# Fitting a minibinder to a clostridial aminopeptidase P family domain

The surface this binder covers runs across short helices, exposed loops and part of a strand, mixing charged side chains with hydrophobic ones. It belongs to an aminopeptidase P family N-terminal domain-containing protein from Clostridia. All structures and binding effects here are computed, not measured.

Target sequence: MAPRYAHRFTKIQALMAEKNLDLLVVVNRENLIYFTGLTQIECLAVLIPREGEPCAVTFWLDAEYVQREAGLTTYGYIFPKESLGSKLVERIKAYGFGAPRI

Starting binder, 94 residues: GMHQYKVDIPLNIDGKPVVVKEIIYAPIEGTPYAYLWIVFEFNGKEYMSTVPPVKISDIFNPKVLEEIIRKALKKRVKRAEKDERLLKALNKLD

Structure prediction before any mutation:
């Protein structure tokens, strides 16, 4: 599965490597639209590691839609026991950085 | 838990036709309130509006619920239009 806007991820990942940034957490609406092309999702975040596969985090009901339409591995949080924030922490830890520059 | 009701309710929001497709609520434990989400169709796409917590009794009052939905969709439709304009502008840069 490849991101719908793969070239946009490749460009930012190259810049991250140049600037020695390990992980980018995208949470603002404009940048989310830039990377995903999705205008219909209310609660969304995208994680972009310096190297490797970007992923998305969203409300669990939207996760399959995001994965299908944006071509990103997507993890759904199960509200109210989980939140966007709690799932983001989980996924950041899954990238395995010790003391990441975000 | 979470309760989902599939519907097909046409509405007009500031002159713009929409169709409500799903009403979702989740009671907040220990309170008379619930989280509320409205799924609707606008310009051939589906959107979700997140509503601030509402009284559960209001969800079961059709007149009050319609007022809540109309207010929420007014805000969400404006945001959908803005987002679509941004997407079009961004795609011109590619």
């Amino acid at each position: 599965m490849a991101p719908r806007y793969a070239h946009r991820f490749t460009k930012i990942q190259a810049l991250m490597a140049e600037k020695n940034l390990d992980l980018l957490v995208v949470v603002n609406r404009e940048n989310l639209i830039y990377f995903t092309g999705l205008t219909q999702i209310e609660c969304l975040a995208v994680l972009i590691p310096r190297e490797g596969e970007p992923c998305a985090v969203t409300f669990w009901l939207d996760a399959e839609y995001v994965q299908r339409e944006a071509g990103l591995t997507t993890y759904g949080y199960i509200f109210p026991k989980e939140s966007l924030g709690s799932k983001l922490v989980e996924r950041i830890k899954a990238y395995g950085f010790g003391a990441p520059r975000i | 838990g979470m309760h989902q009701y599939k519907v097909d309710i046409p509405l007009n929001i500031d002159g713009k036709p929409v169709v409500v497709k799903e009403i979702i609520y989740a009671p907040i434990e220990g309170t008379p309130y619930a989280y509320l989400w409205i799924v609707f169709e606008f310009n051939g796409k589906e959107y979700m509006s997140t509503v601030p917590p509402v009284k559960i009794s209001d969800i079961f009052n059709p007149k009050v619920l319609e007022e809540i939905i109309r207010k929420a969709l007014k805000k969400r439709v404006k945001r959908a239009e803005k987002d679509e304009r941004l997407l079009k502008a961004l795609n011109k840069l590619d």

Every edit is to the binder. Each mutant is made from the parent, the best design so far, and compared with it.

## D to N at position 83, E to M at position 84

In the binder's second helix, D83 forms a salt bridge with target R29 and touches target I33 and T39, while E84 hydrogen-bonds to that threonine. What is the net effect of these edits on binding?

Prediction: A net loss. The model cannot place this mutant reliably. Losing the salt bridge, the hydrogen bond or both may be responsible.

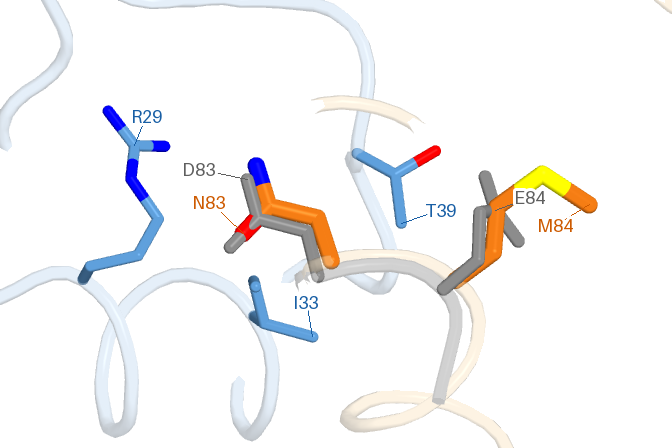
D to N at position 83 and E to M at position 84 near target R29, I33 and T39, with old side chains gray, new ones orange and target residues blue. Only one of the repeated predictions is pictured each time, with dashes for its possible hydrogen bonds; the text goes by what most predictions agree on, which may be fewer bonds.

## M to Y at position 2, D to A at position 94

Both sit in terminal loops. M2 rests against target F59 and W60, and D94 makes polar bonds with target H7 and R8. Are these edits likely to hurt the interaction?

Prediction: No, it probably stays about the same. Y2 adds hydrogen bonds to target W60 and the F79 backbone, while A94 only grazes target R8. Gain and loss may cancel, or both may be minor.

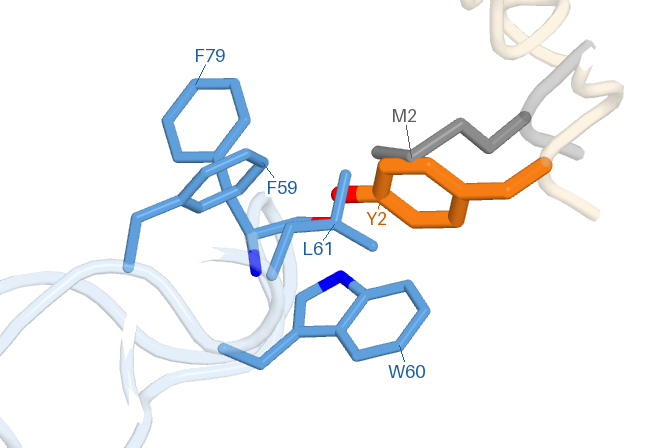
M to Y at position 2, beside target F59, W60, L61 and F79.

## A to I at position 26, T to I at position 50

A26, in strand 3, has no lasting target contact. T50, in strand 5, hydrogen-bonds to target E42. Does the binder become less sticky?

Prediction: No, stickier, and this mutant becomes the parent. I26 reaches target F79, and I50 lies against target E42 without the hydrogen bonds. Added hydrophobic contact plausibly helps, though neither edit can be credited alone.

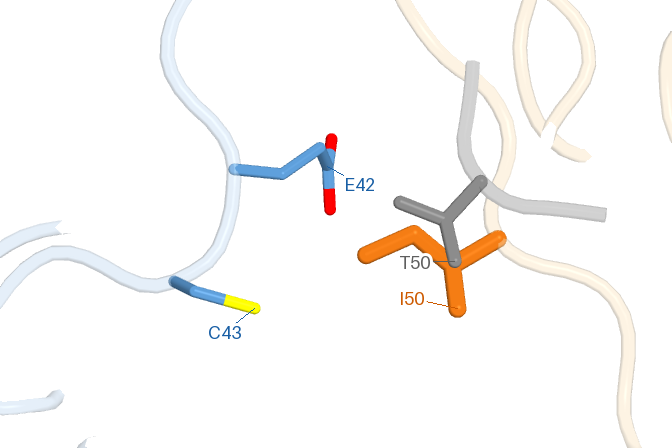
T to I at position 50, beside target E42 and C43.

## W to F at position 37

W37, in strand 4, leans on target F59 and F79. Does the smaller ring help or hurt?

Prediction: Neither, so the parent keeps W37. Phenylalanine touches the same partners, suggesting that either aromatic side chain suits this patch.

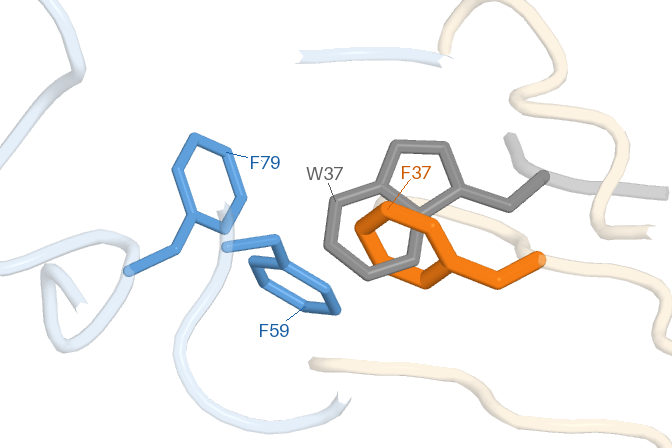
W to F at position 37, with target F59 and F79.

## N to D at position 12, L to K at position 87

N12, in strand 2, is off the interface. L87, in the second helix, covers target I33, G37 and T39. Should this mutant bind worse?

Prediction: No, about the same, and the parent stays. D12 remains out of contact. K87 keeps leucine's partners, probably through its hydrocarbon stem, and hydrogen-bonds to the target G37 backbone, but nears the like charge of target R4.

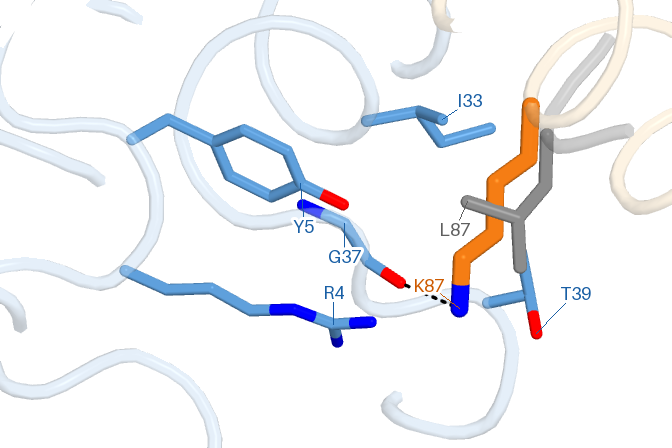
L to K at position 87, among target R4, I33, G37 and T39.

## I to G at position 38

I38, in strand 4, makes no persistent target contact. Does removing its side chain enhance binding?

Prediction: Yes, greatly, and this is the new parent. G38 does not touch the target either, but binder M48 now pairs backbone to backbone with target Q40 and touches target E42, while binder W37 leaves target F79. The effect seems indirect: perhaps the sheet settles differently, letting strand 5 meet the target loop.

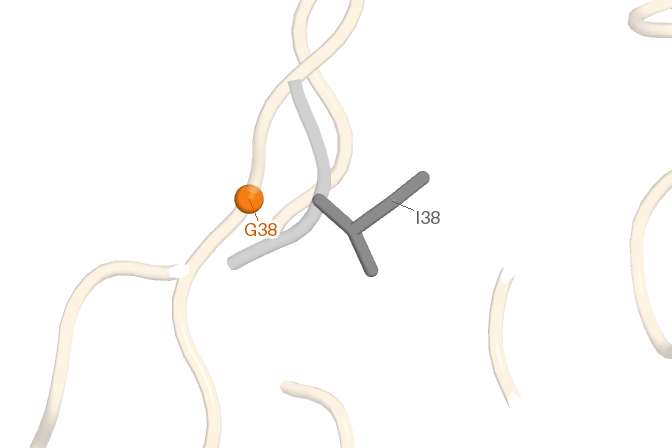
I to G at position 38, with no target residue close enough to draw.

## M to Y at position 48, R to T at position 76

Alongside M48 at the strand edge, R76 of the second helix forms a salt bridge with target E42 and hydrogen-bonds to the target T39 backbone, despite target R29 nearby. What is the net effect of replacing both?

Prediction: A large loss in binding. Y48 keeps the backbone pairing but trades target E42 for Y65, and T76 hardly reaches that glutamate. Losing hold of it is a likely cause.

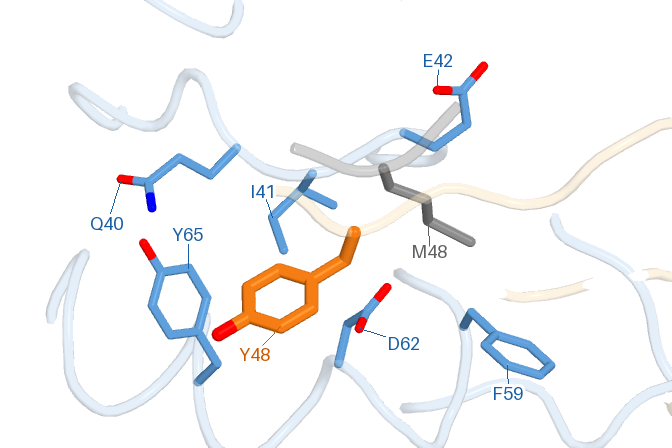
M to Y at position 48, near target Q40, E42 and Y65.

## Y to S at position 47, D to T at position 83

Y47, in strand 5, lies over target T39 and Q40, and D83 pairs with target R29. Is this likely to hurt the interaction?

Prediction: Yes, badly. No dependable bound arrangement emerges. Removing an aromatic cover and a complementary charge could each contribute.

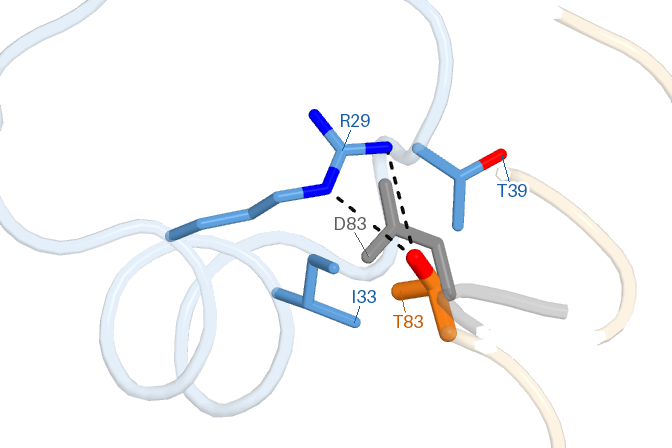
D to T at position 83, near target R29, I33 and T39.

## E to R at position 84, D to S at position 94

E84 hydrogen-bonds to target T39, and D94 forms a salt bridge with target R8. Does the binder become less sticky?

Prediction: Yes, much less. R84 finds no regular partner, and S94 just brushes target R8. Since an earlier mutant tolerated alanine at 94, suspicion leans toward the charge reversal at 84, without isolating it.

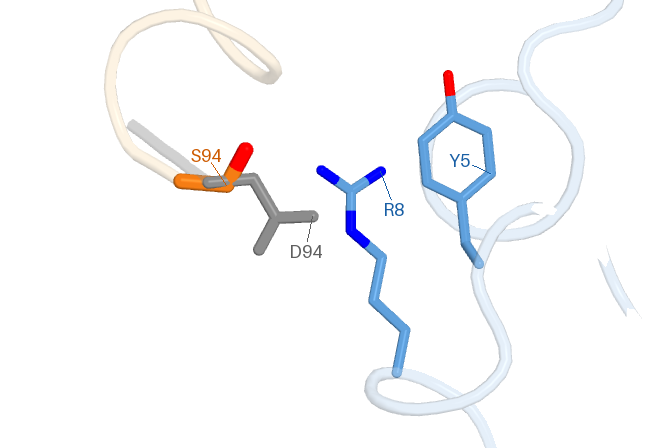
D to S at position 94, near target Y5 and R8.

## R to D at position 76

R76 links target E42 and the T39 backbone. Does this edit alone help or hurt?

Prediction: It hurts severely, leaving the binder's placement uncertain. Aspartate is too short to replace arginine's bonds and would probably repel target E42.

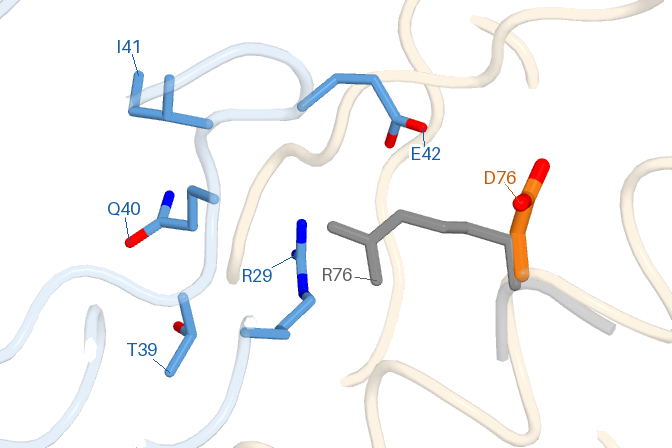
R to D at position 76, near target R29, T39 and E42.

## K to D at position 71

K71, in the second helix, has no sustained target contact. Should reversing its charge make the binder bind worse?

Prediction: No, about the same, and the edit is not kept. D71 is also out of contact, which likely makes its charge unimportant.

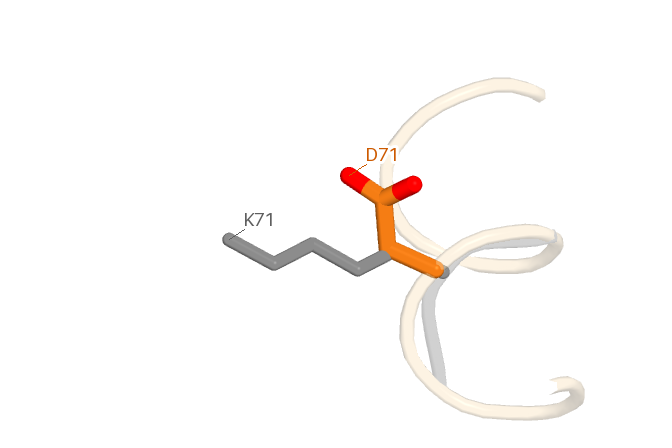
K to D at position 71, with no target residue within drawing range.

## R to I at position 76

Here a branched hydrocarbon replaces the arginine that bonds to target T39 and E42. Does that enhance binding?

Prediction: No, it reduces binding. I76 sits out of contact, binder M48 and I50 lose target E42, and binder I26 loses target F79. Arginine's polar bonds apparently help hold the wider interface in position.

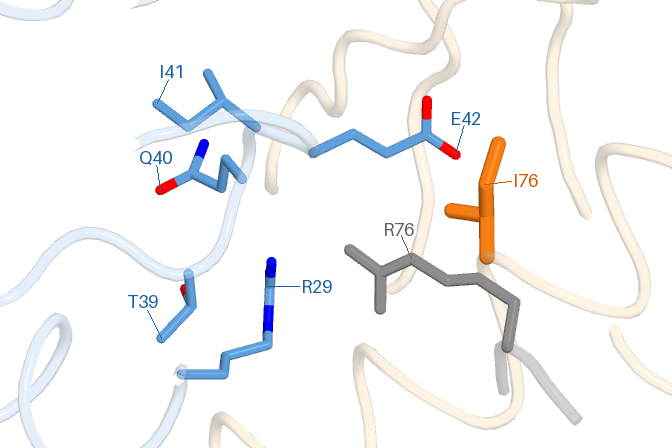
R to I at position 76, near target R29, T39 and E42.

## E to Y at position 46

E46, in strand 5, makes a backbone hydrogen bond with target Q40. What is the net effect of tyrosine here?

Prediction: A net loss in binding. That bond survives and other contacts appear, so the contacts do not explain the decline.

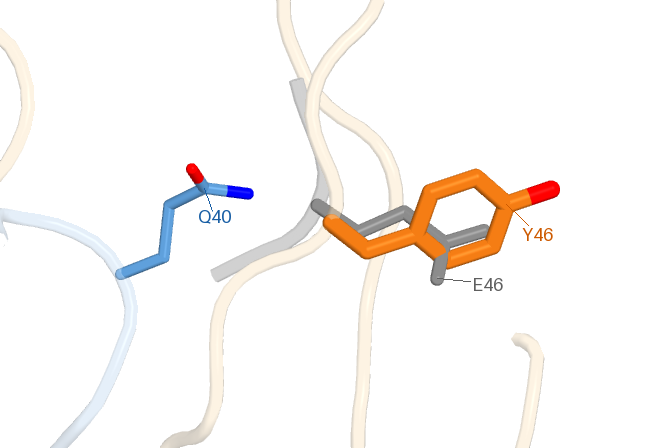
E to Y at position 46, beside target Q40.

## M to F at position 48, R to Q at position 76

M48 and R76 both engage target E42, and M48 also pairs with the target Q40 backbone. Are these edits likely to hurt?

Prediction: Yes, greatly. F48 keeps the pairing but turns to target I41, D62 and Y65. Q76 hydrogen-bonds to target E42, yet neither it nor binder R79 forms a salt bridge there. Neutral bonding may be insufficient, though the ring could share the blame.

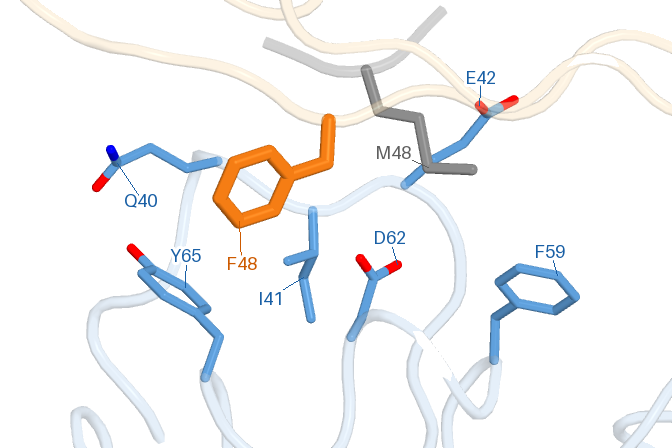
M to F at position 48, among target Q40, I41, D62 and Y65.

## L to K at position 86, D to S at position 94

L86, in the second helix, touches target E30 and I33, and D94 pairs with target R8. Does the binder become less sticky?

Prediction: Yes, less sticky. K86 keeps both neighbors but gains no salt bridge, and S94 disengages. A charge beside target I33 may be unwelcome, and the lost ion pair may contribute.

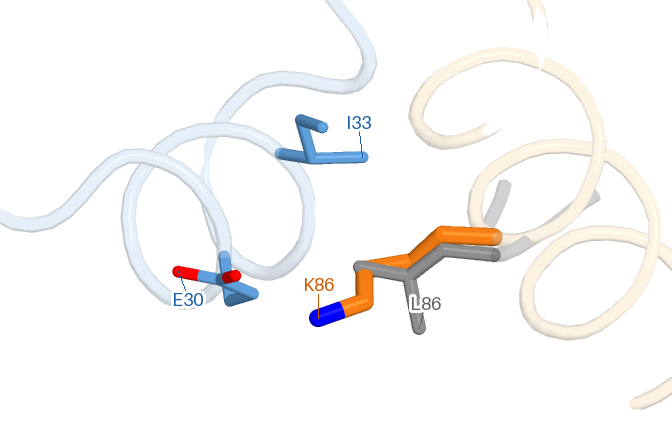
L to K at position 86, beside target E30 and I33.

## K to Y at position 45, E to Q at position 46

These strand 5 residues meet target Q40, K45 by contact and E46 by a backbone hydrogen bond. Do the edits help or hurt?

Prediction: They hurt considerably. Both residues leave target Q40 for Y65, which binder Y45 only skims. The strand seems to have slipped out of position.

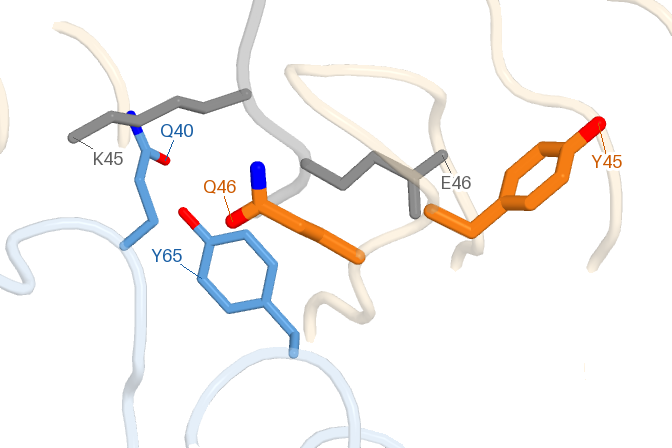
K to Y at position 45 and E to Q at position 46 near target Q40 and Y65, with the old binder overlaid on the new pose.

## Y to W at position 35

Y35, in strand 4, rests on target F79. Should the larger ring bind worse?

Prediction: Yes, worse than the parent. W35 touches the same residue, so the contacts offer no clear reason.

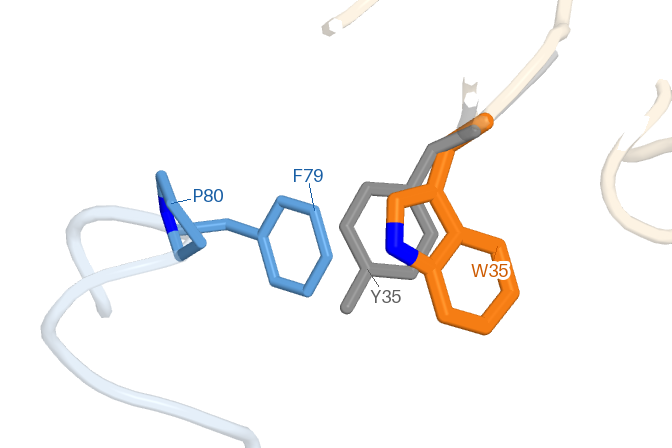
Y to W at position 35, near target F79 and P80.

## I to L at position 26, K to Y at position 45

I26 touches target F79, and K45 touches target Q40. Does this mutant enhance binding?

Prediction: No, it sharply reduces binding. Both contacts persist and L26 adds target P80, leaving the loss unexplained. Tyrosine at 45 appears in another poor mutant but is never tested alone.

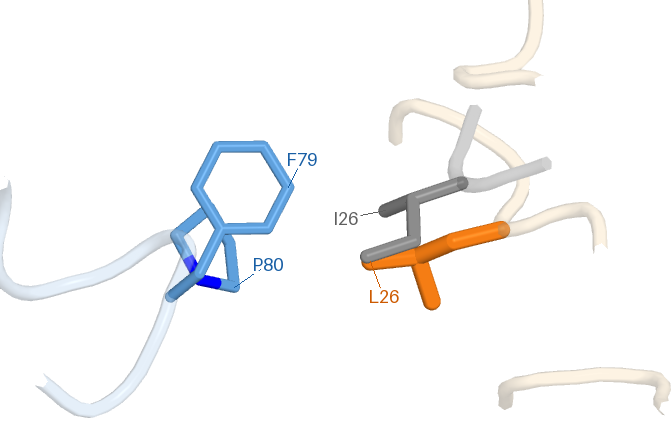
I to L at position 26, near target F79 and P80.

## Y to G at position 47, L to I at position 90

Y47 covers target T39 and Q40. L90, in the second helix, contacts target I33 and Y34 and makes a backbone hydrogen bond with target R8. What is the net effect?

Prediction: A large loss in binding. G47 scarcely meets target Q40, I90 retains only target Y34, and binder M48 and I50 lose target E42. Both strand and helix probably fit less snugly.

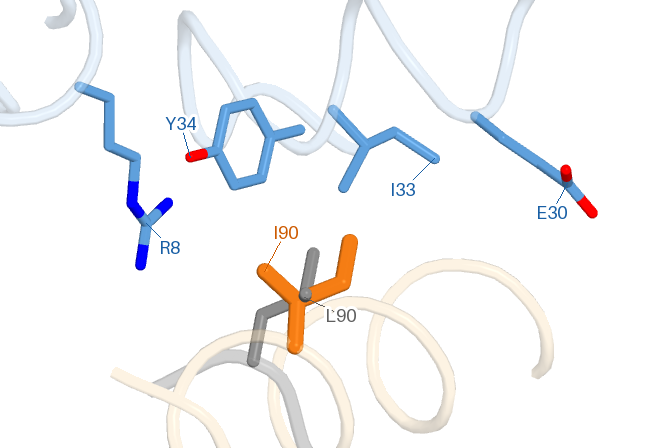
L to I at position 90, near target R8, I33 and Y34.

## The resulting design

The best design carries A to I at position 26, I to G at position 38 and T to I at position 50. It is predicted to bind far better than the start, with a confidently modelled interface.

Final sequence: GMHQYKVDIPLNIDGKPVVVKEIIYIPIEGTPYAYLWGVFEFNGKEYMSIVPPVKISDIFNPKVLEEIIRKALKKRVKRAEKDERLLKALNKLD

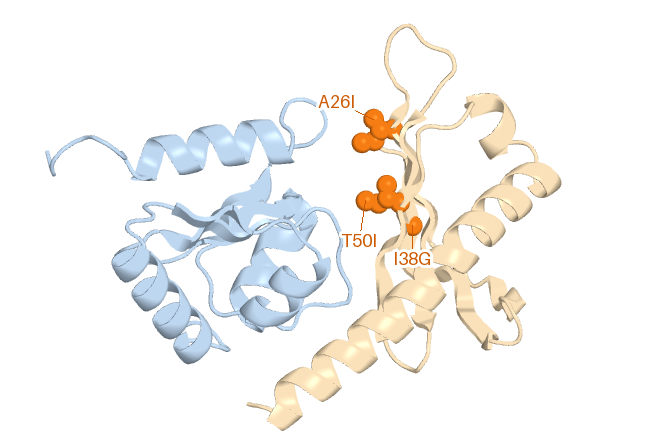
The final complex, with the target pale blue, the binder pale orange and changed side chains as orange spheres.

## What does this target want from a binder?

The predictions favor binder strand 5 lying along the target loop from T39 to E42, with K45, E46, Y47, M48 and I50 in place. Behind this interface, glycine at binder position 38 is much preferred to isoleucine.

On the second helix, they favor a long, positive side chain at 76 for target E42, and acids at 83 and 84 for target R29 and T39. Leucines at 86, 87 and 90 cover the area around target I33, with lysine tolerated at 87. Target F59 and F79 suit hydrophobic partners: binder I26, Y35, and tryptophan or phenylalanine at 37.

The clearest thing to avoid is replacing binder R76. Tyrosine at 46 and tryptophan at 35 also lower predicted binding. Aromatic rings at 45 or 48, small residues at 47 and loss of the acids at 83 or 84 look risky, although that evidence comes only from paired edits.